Substitutions in a nanobody directed at a tetratricopeptide repeat protein

The binder covers a largely helical surface of the target, where acidic side chains lie beside a stretch of aliphatic and aromatic ones. The target is a tetratricopeptide repeat group 5 domain-containing protein from a marine sediment metagenome, possibly one domain of a longer chain, and the binder is a 118-residue nanobody. All structures and binding outcomes described here come from computation, not experiment.

Target sequence: MPNLTEQKRKANELRKAGNCKEALLLYRNLWKETGDKFDGAGFLHCLRKLELFDEAIVLADELIVKYPNFQNAFFVLIDSNYS

Starting nanobody: QVQLQESGGGLVQAGGSLRLSCAASGYTYSIRHMGWYRQAPGKEREFVAAINRGGRAFYADSVKGRFTISRDNAKNTVYLQMNSLKPEDTAVYYCAAIEYGYPVKFYWGQGTQVTVSS

Here is the predicted structure of the unmutated complex.
Amino acid sequence: MPNLTEQKRKANELRKAGNCKEALLLYRNLWKETGDKFDGAGFLHCLRKLELFDEAIVLADELIVKYPNFQNAFFVLIDSNYS
Amino acid sequence: QVQLQESGGGLVQAGGSLRLSCAASGYTYSIRHMGWYRQAPGKEREFVAAINRGGRAFYADSVKGRFTISRDNAKNTVYLQMNSLKPEDTAVYYCAAIEYGYPVKFYWGQGTQVTVSS
């Protein structure tokens, strides 16, 4: 059984260290496995930092409709300078 | 402002089908998504399906393969085709329109009752 708690901790550490390429791999799996809004937010953050904007827009759209009270996903999208 | 008018609810036997419609009026150019949420008695309102302006659809896992959302941009109308209905689909279905902004704005319809008898 994969240890999702350890994956989440490692993903957060990699993201905070600026290693979004490696963090993205973990967040993608975490989002797939958990559907948790905070794992989605980490996934979105890394997509933005790596300039994967088409995928970031799709994820942000999904987060907003699934988690309507979770404005952090929207603020991340707005702050990205994505146009 | 955006106003939403739902129609198409009703009583249907399990295994049956219904089609919900929601027409948006007012200032609709800012609307990113239109969609459907539902609320059964004693439960929280839950996401059902949404479609963006470009036609990409999102579904709750509980309705995938049974429900289809579509949008007529010329009429500012969204449709929810509900097939293979189950008693657990019984709820008030609310149309929603979602405007991106700071903050994100949700506009809600009045709701339409869907009742699925066994």

Numbering is sequential along each chain and follows no antibody scheme. Initially, target Asp61 forms a salt bridge with binder Arg32 and hydrogen bonds with binder His33 and Tyr100. One helical turn away, target Val65 meets binder His33, Phe47, Ala50 and Phe58, and its backbone hydrogen bonds to binder Tyr37. Each candidate is made from, and compared with, the best design so far, called the template.

Candidate 1 combines A50M in CDR2 with P103H in CDR3. Ala50 rests against target Val65, and Pro103 grazes target Gln71. The prediction is a large reduction in binding. No reliable binding geometry emerges. Methionine may crowd Val65, but the two substitutions cannot be judged separately.

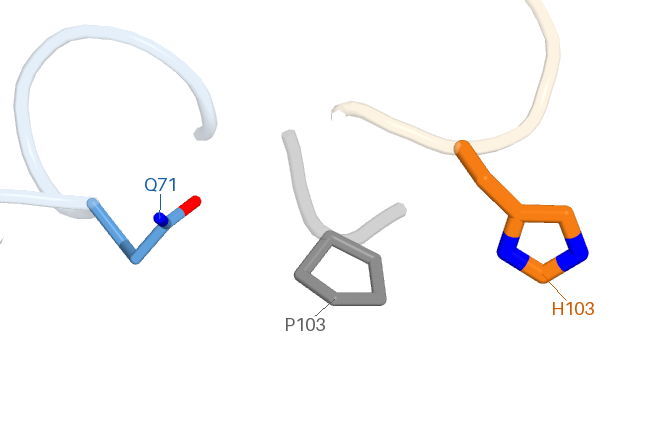
P103H near target Gln71, overlaid on the template pose, with the old side chain gray, the new one orange and the target blue. In every panel, a dashed line is a polar contact in that particular model; a bond that most other predictions lack is treated as absent in the text.

Candidate 2 carries H33T in CDR1, where histidine hydrogen bonds to target Asp61 and lies against both Asp61 and Val65. With H33T in place, the target is predicted to be engaged far better than by the template. Threonine hardly reaches either residue, but binder Phe58 trades target Val65 for Val58, binder Tyr100 settles against Asp61, and binder Val104 meets target Ile64. The smaller side chain probably lets its neighbours seat more favorably, outweighing the lost hydrogen bond. This candidate becomes the template.

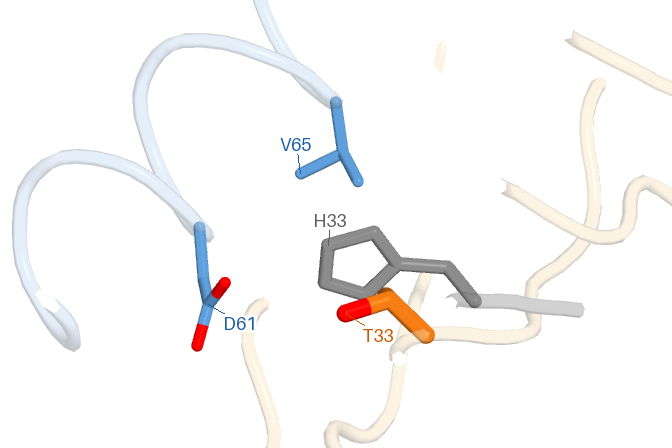
H33T with target Asp61 and Val65.

Candidate 3 introduces F58H in CDR2, where the phenyl ring lies across target Val58, Asp61 and Glu62. This binder is expected to bind far less avidly than the template. It cannot be placed on the target with confidence. A smaller, more polar ring may be a poor cover for the valine and the carbon portions of the two acidic side chains.

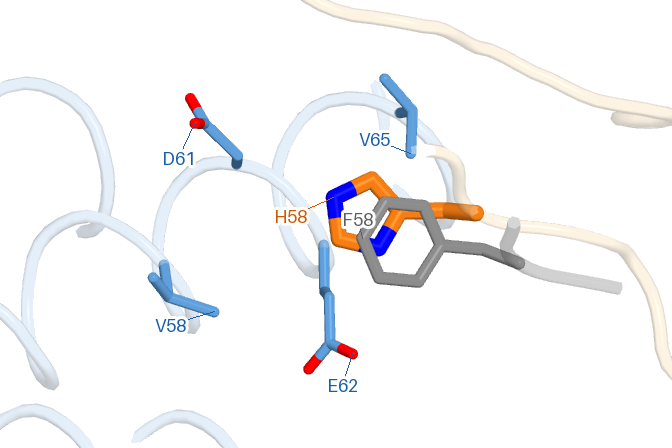
F58H with target Val58, Asp61, Glu62 and Val65.

Candidate 4, F58K, replaces the same ring over target Val58, Asp61 and Glu62 with lysine. If it is introduced, the computed verdict is severe impairment. No dependable pose results. Although a positive charge might seem suited to two carboxylates, the position appears to need a flat nonpolar surface more.

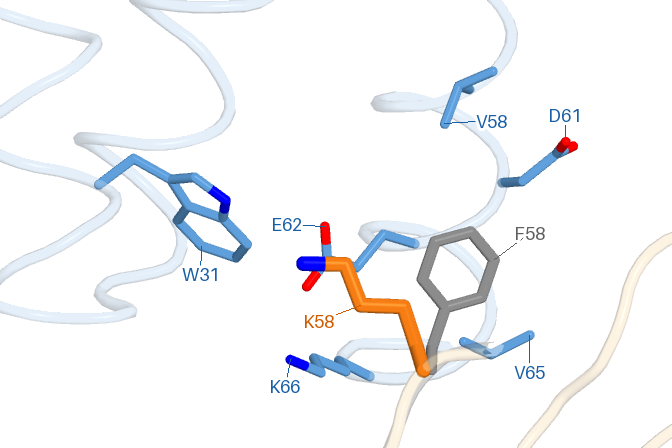
F58K overlaid on the template pose, with target residues including Val58, Asp61 and Glu62.

Candidate 5 pairs V104S and F106V in CDR3. Val104 contacts target Ile64 and Gln71, with a backbone hydrogen bond to the latter, while Phe106 covers target Ile64 and Pro68. The predicted call is greatly reduced binding. The arrangement of the complex becomes uncertain. Both substitutions remove nonpolar surface near Ile64, a plausible cause, though their individual shares are unknown.

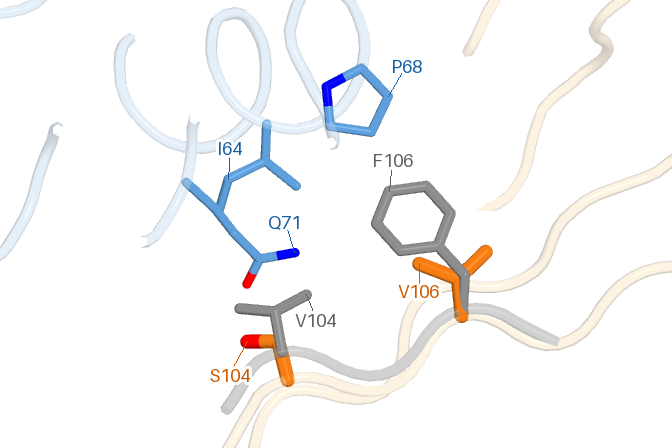
V104S and F106V overlaid on the template pose, with target Ile64, Pro68 and Gln71.

Candidate 6 makes the single substitution A50F at the alanine that rests on target Val65. With phenylalanine there, modelled engagement is far worse than for the template. The binder finds no well-defined position. Together with the methionine-containing candidate, this suggests that the space against Val65 has room for little more than a methyl group.

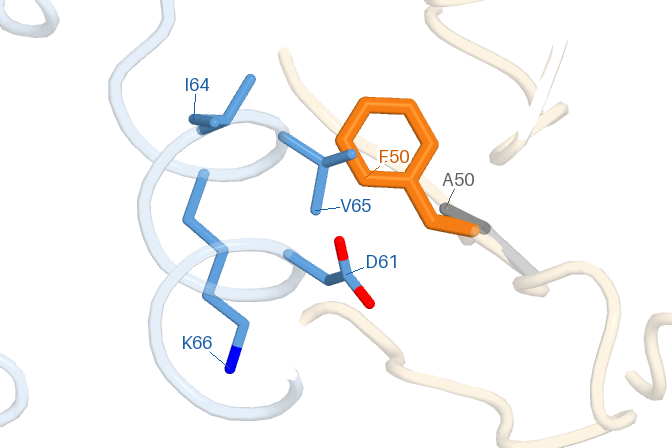
A50F overlaid on the template pose, with target Asp61, Ile64, Val65 and Lys66.

Candidate 7 carries I98S in CDR3, at an isoleucine that only brushes target Ile64 and Val65. The resulting binder is predicted to hold the target far less tightly than the template does. Its placement is unreliable, and such light contacts do not explain so large a loss. Isoleucine may support CDR3 or neighbouring interface residues from within the binder.

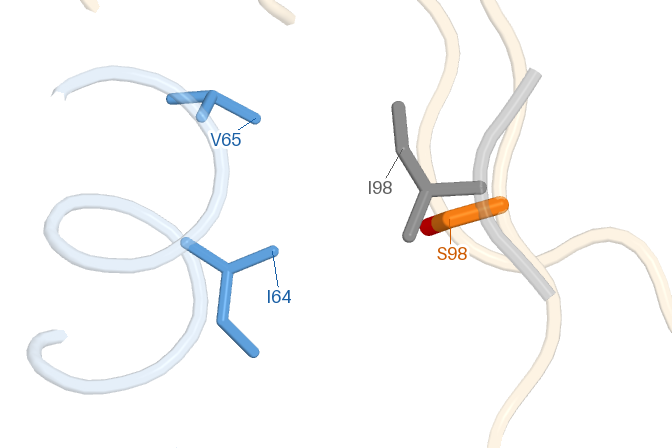
I98S overlaid on the template pose, with target Ile64 and Val65.

Candidate 8 introduces Y100L in CDR3. The tyrosine hydrogen bonds to target Asp61 and leans on both Asp61 and Ile64. With this substitution, the computed verdict is a large impairment. Leucine retains only a glancing contact with Ile64, probably because it lacks both the reach of the ring and a hydroxyl to offer the carboxylate.

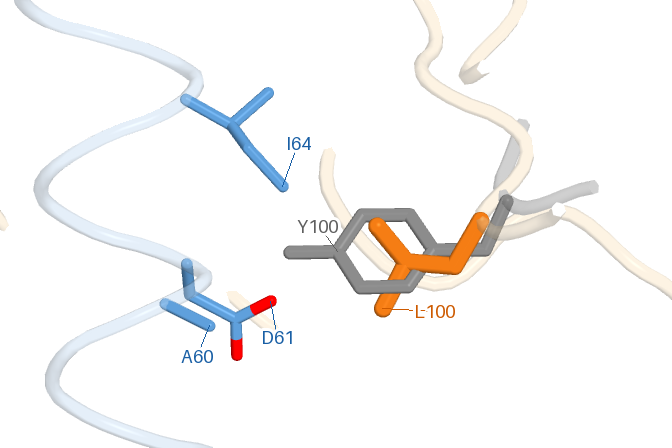
Y100L with target Ala60, Asp61 and Ile64.

Candidate 9 makes the substitution R32K in CDR1, where arginine lies against target Asp61 and forms a salt bridge with it. The prediction is reduced binding. Lysine makes no persistent target contact, and binder Val104 loses its packing against target Gln71. Positive charge alone seems insufficient, and the longer reach and forked hydrogen bonding of arginine probably matter.

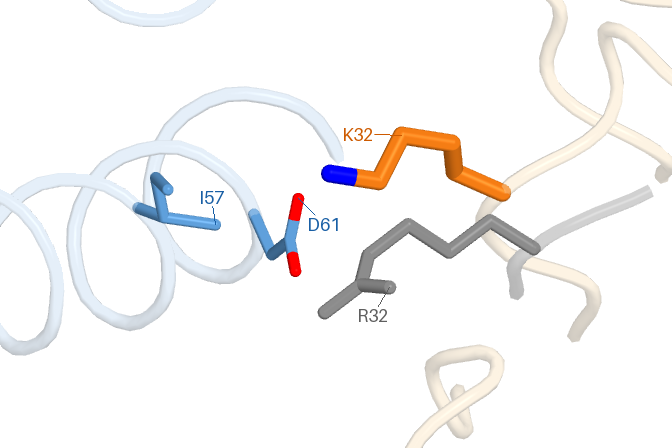
R32K with target Ile57 and Asp61.

Candidate 10, R32D, exchanges the same salt-bridging arginine for aspartate. With R32D in place, the target is predicted to be engaged far worse than by the template. No trustworthy model of the complex is obtained. The likely reason is that a short, like-charged side chain now stands where the partner of target Asp61 was.

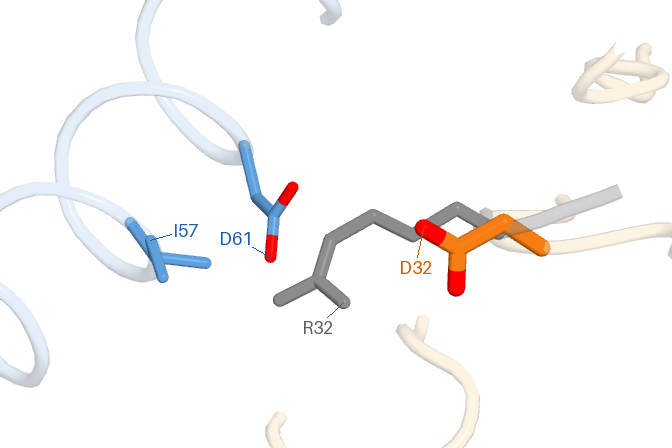
R32D overlaid on the template pose, with target Ile57 and Asp61.

Candidate 11 carries P103G, at the CDR3 proline that grazes target Gln71. This binder is expected to bind more avidly than the template. Glycine itself only skims target Phe75, but binder Arg32, Ile98 and Tyr100 gain packing against target Ile57, Val65 and Phe75, respectively. Tyr100 gives up its packing on target Asp61, and binder Val104 loses its backbone hydrogen bond to Gln71. Removing the proline's backbone constraint may let the loop settle onto the nonpolar surface. The template now carries H33T and P103G.

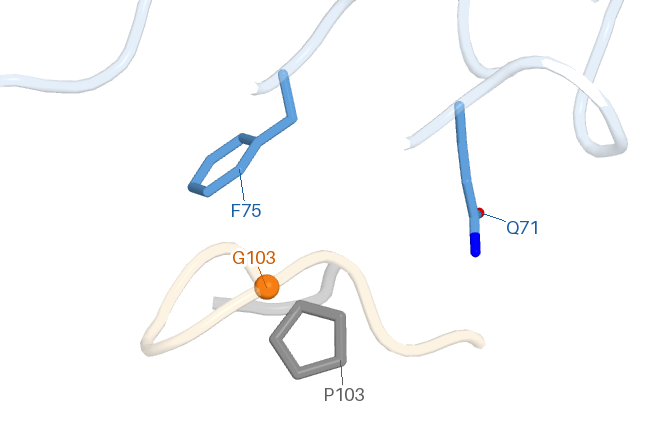
P103G with target Gln71 and Phe75.

Candidate 12 introduces R32Q, at an arginine that now contacts target Ile57 as well as pairing with Asp61. If glutamine takes its place, the predicted verdict is severe impairment. Gln32 scarcely reaches Asp61, and binder Ile98, Tyr100 and Val104 lose their packing on target Val65, Phe75 and Gln71, respectively. These scattered losses suggest that the arginine helps position the wider interface.

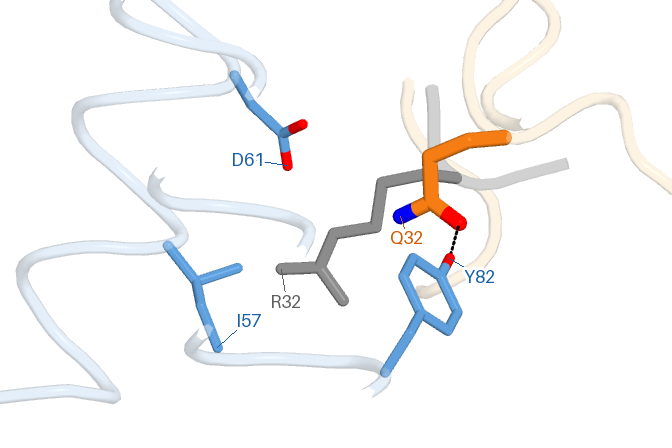
R32Q with target Ile57, Asp61 and Tyr82.

Candidate 13 combines Y102R and F106W in CDR3. Tyr102 has only marginal contact with target Phe75, whereas Phe106 sits against target Ile64 and Pro68. The predicted call is enhanced binding. Arg102 remains marginal, while Trp106 keeps Pro68, no longer packs against Ile64 and hydrogen bonds to target Gln71. Binder Tyr100 gains target Ile57, and binder Ile98 loses target Val65. The indole NH, a donor that phenylalanine lacks, offers a plausible explanation, but neither substitution is tested alone. Both enter the template.

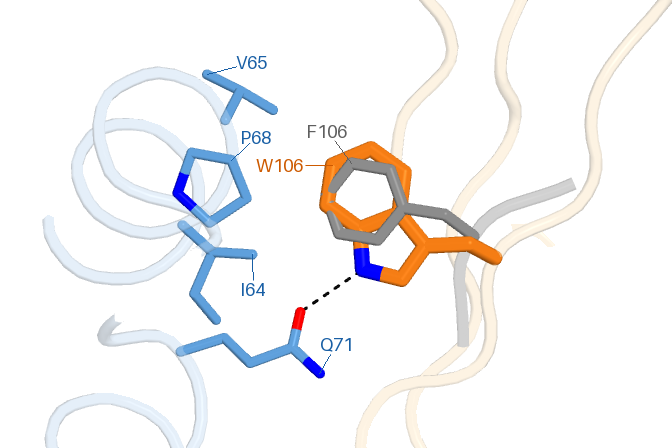
F106W with target Ile64, Val65, Pro68 and Gln71.

Candidate 14 carries G101D, at a CDR3 glycine that lightly brushes target Phe75. With aspartate there, the target is predicted to be engaged about as well as by the template. Asp101 has no lasting target contact and probably faces solvent, where its charge costs little. The substitution is not carried forward.

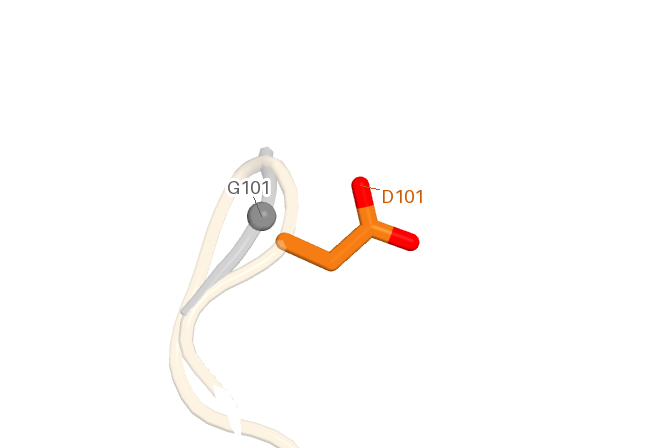
G101D, with no target residue close enough to be drawn.

Candidate 15 pairs N52R in CDR2 with V104F in CDR3. Asn52 touches and hydrogen bonds to target Asp61, and Val104 nestles among target Ile64, Gln71 and Phe75. This binder is expected to bind far less avidly than the template. Its position on the target is unresolved. Both substitutions add bulk at closely engaged sites, so either or both could cause crowding.

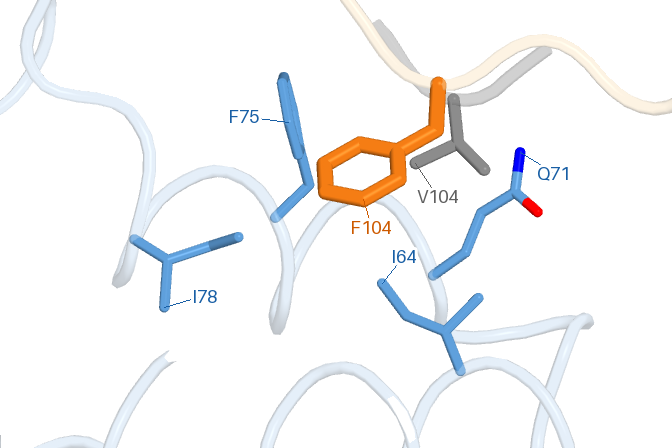
V104F overlaid on the template pose, with target Ile64, Gln71, Phe75 and Ile78.

Candidate 16 introduces Y100G. The tyrosine now spans target Ile57, Ile64, Phe75 and Ile78 while hydrogen bonding to Asp61. If its side chain is removed, the computed verdict is a large impairment. Glycine maintains no contact with the target. As with leucine, the loss suggests that this site needs both broad packing and a polar tip.

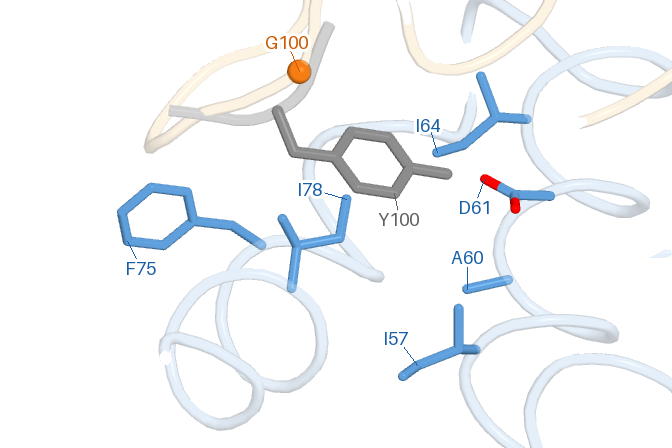
Y100G with target Ile57, Ala60, Asp61, Ile64, Phe75 and Ile78.

Candidate 17, F58Y, adds a hydroxyl to the ring lying across target Val58, Asp61 and Glu62. The prediction is greatly reduced binding. No convincing pose is found, so contacts cannot establish the cause. The hydroxyl may be hard to accommodate, which fits the pattern that tyrosine, histidine and lysine all add polarity here.

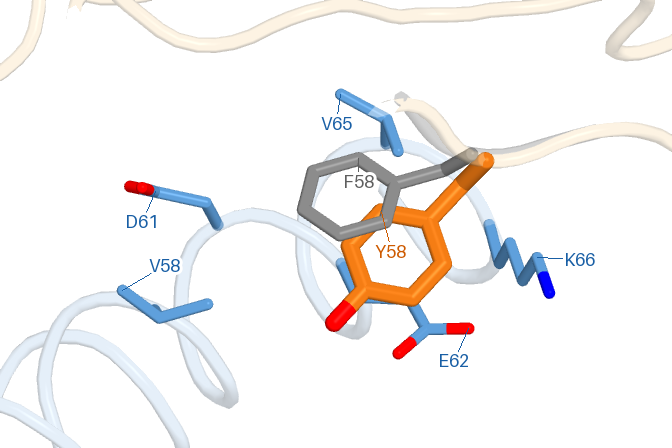
F58Y overlaid on the template pose, with target Val58, Asp61, Glu62, Val65 and Lys66.

The best design overall is candidate 13, which carries H33T, Y102R, P103G and F106W. Its interface is confidently modelled, and it is predicted to bind far better than the starting nanobody.

Final nanobody: QVQLQESGGGLVQAGGSLRLSCAASGYTYSIRTMGWYRQAPGKEREFVAAINRGGRAFYADSVKGRFTISRDNAKNTVYLQMNSLKPEDTAVYYCAAIEYGRGVKWYWGQGTQVTVSS

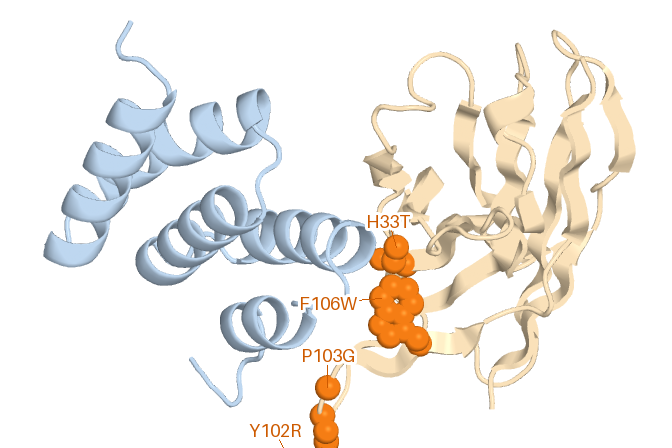
The whole final complex, with the target pale blue, the binder pale orange and side chains that differ from the start as orange spheres.

The predictions favor a binder that surrounds target Asp61 with polar partners and covers the nonpolar surface beside it. On the binder, this means arginine at 32 for the salt bridge, a hydrogen-bonding asparagine at 52, phenylalanine at 58, and tyrosine at 100 to link Asp61 with target Ile57, Ile64, Phe75 and Ile78. Binder Val104 and Trp106 extend the interface across target Ile64, Pro68 and Gln71, although positions 52, 104 and 106 are varied only in paired substitutions. Target Val65 is met by the small binder Ala50 and by framework Tyr37 and Phe47, the last two untested.

The predictions also favor a compact threonine at binder position 33, a flexible glycine at 103 and retention of Ile98, despite their sparse direct contacts, while position 101 tolerates aspartate. They disfavor bulk at 50, polar groups at 58, smaller side chains at 100, and replacement of Arg32, even by lysine.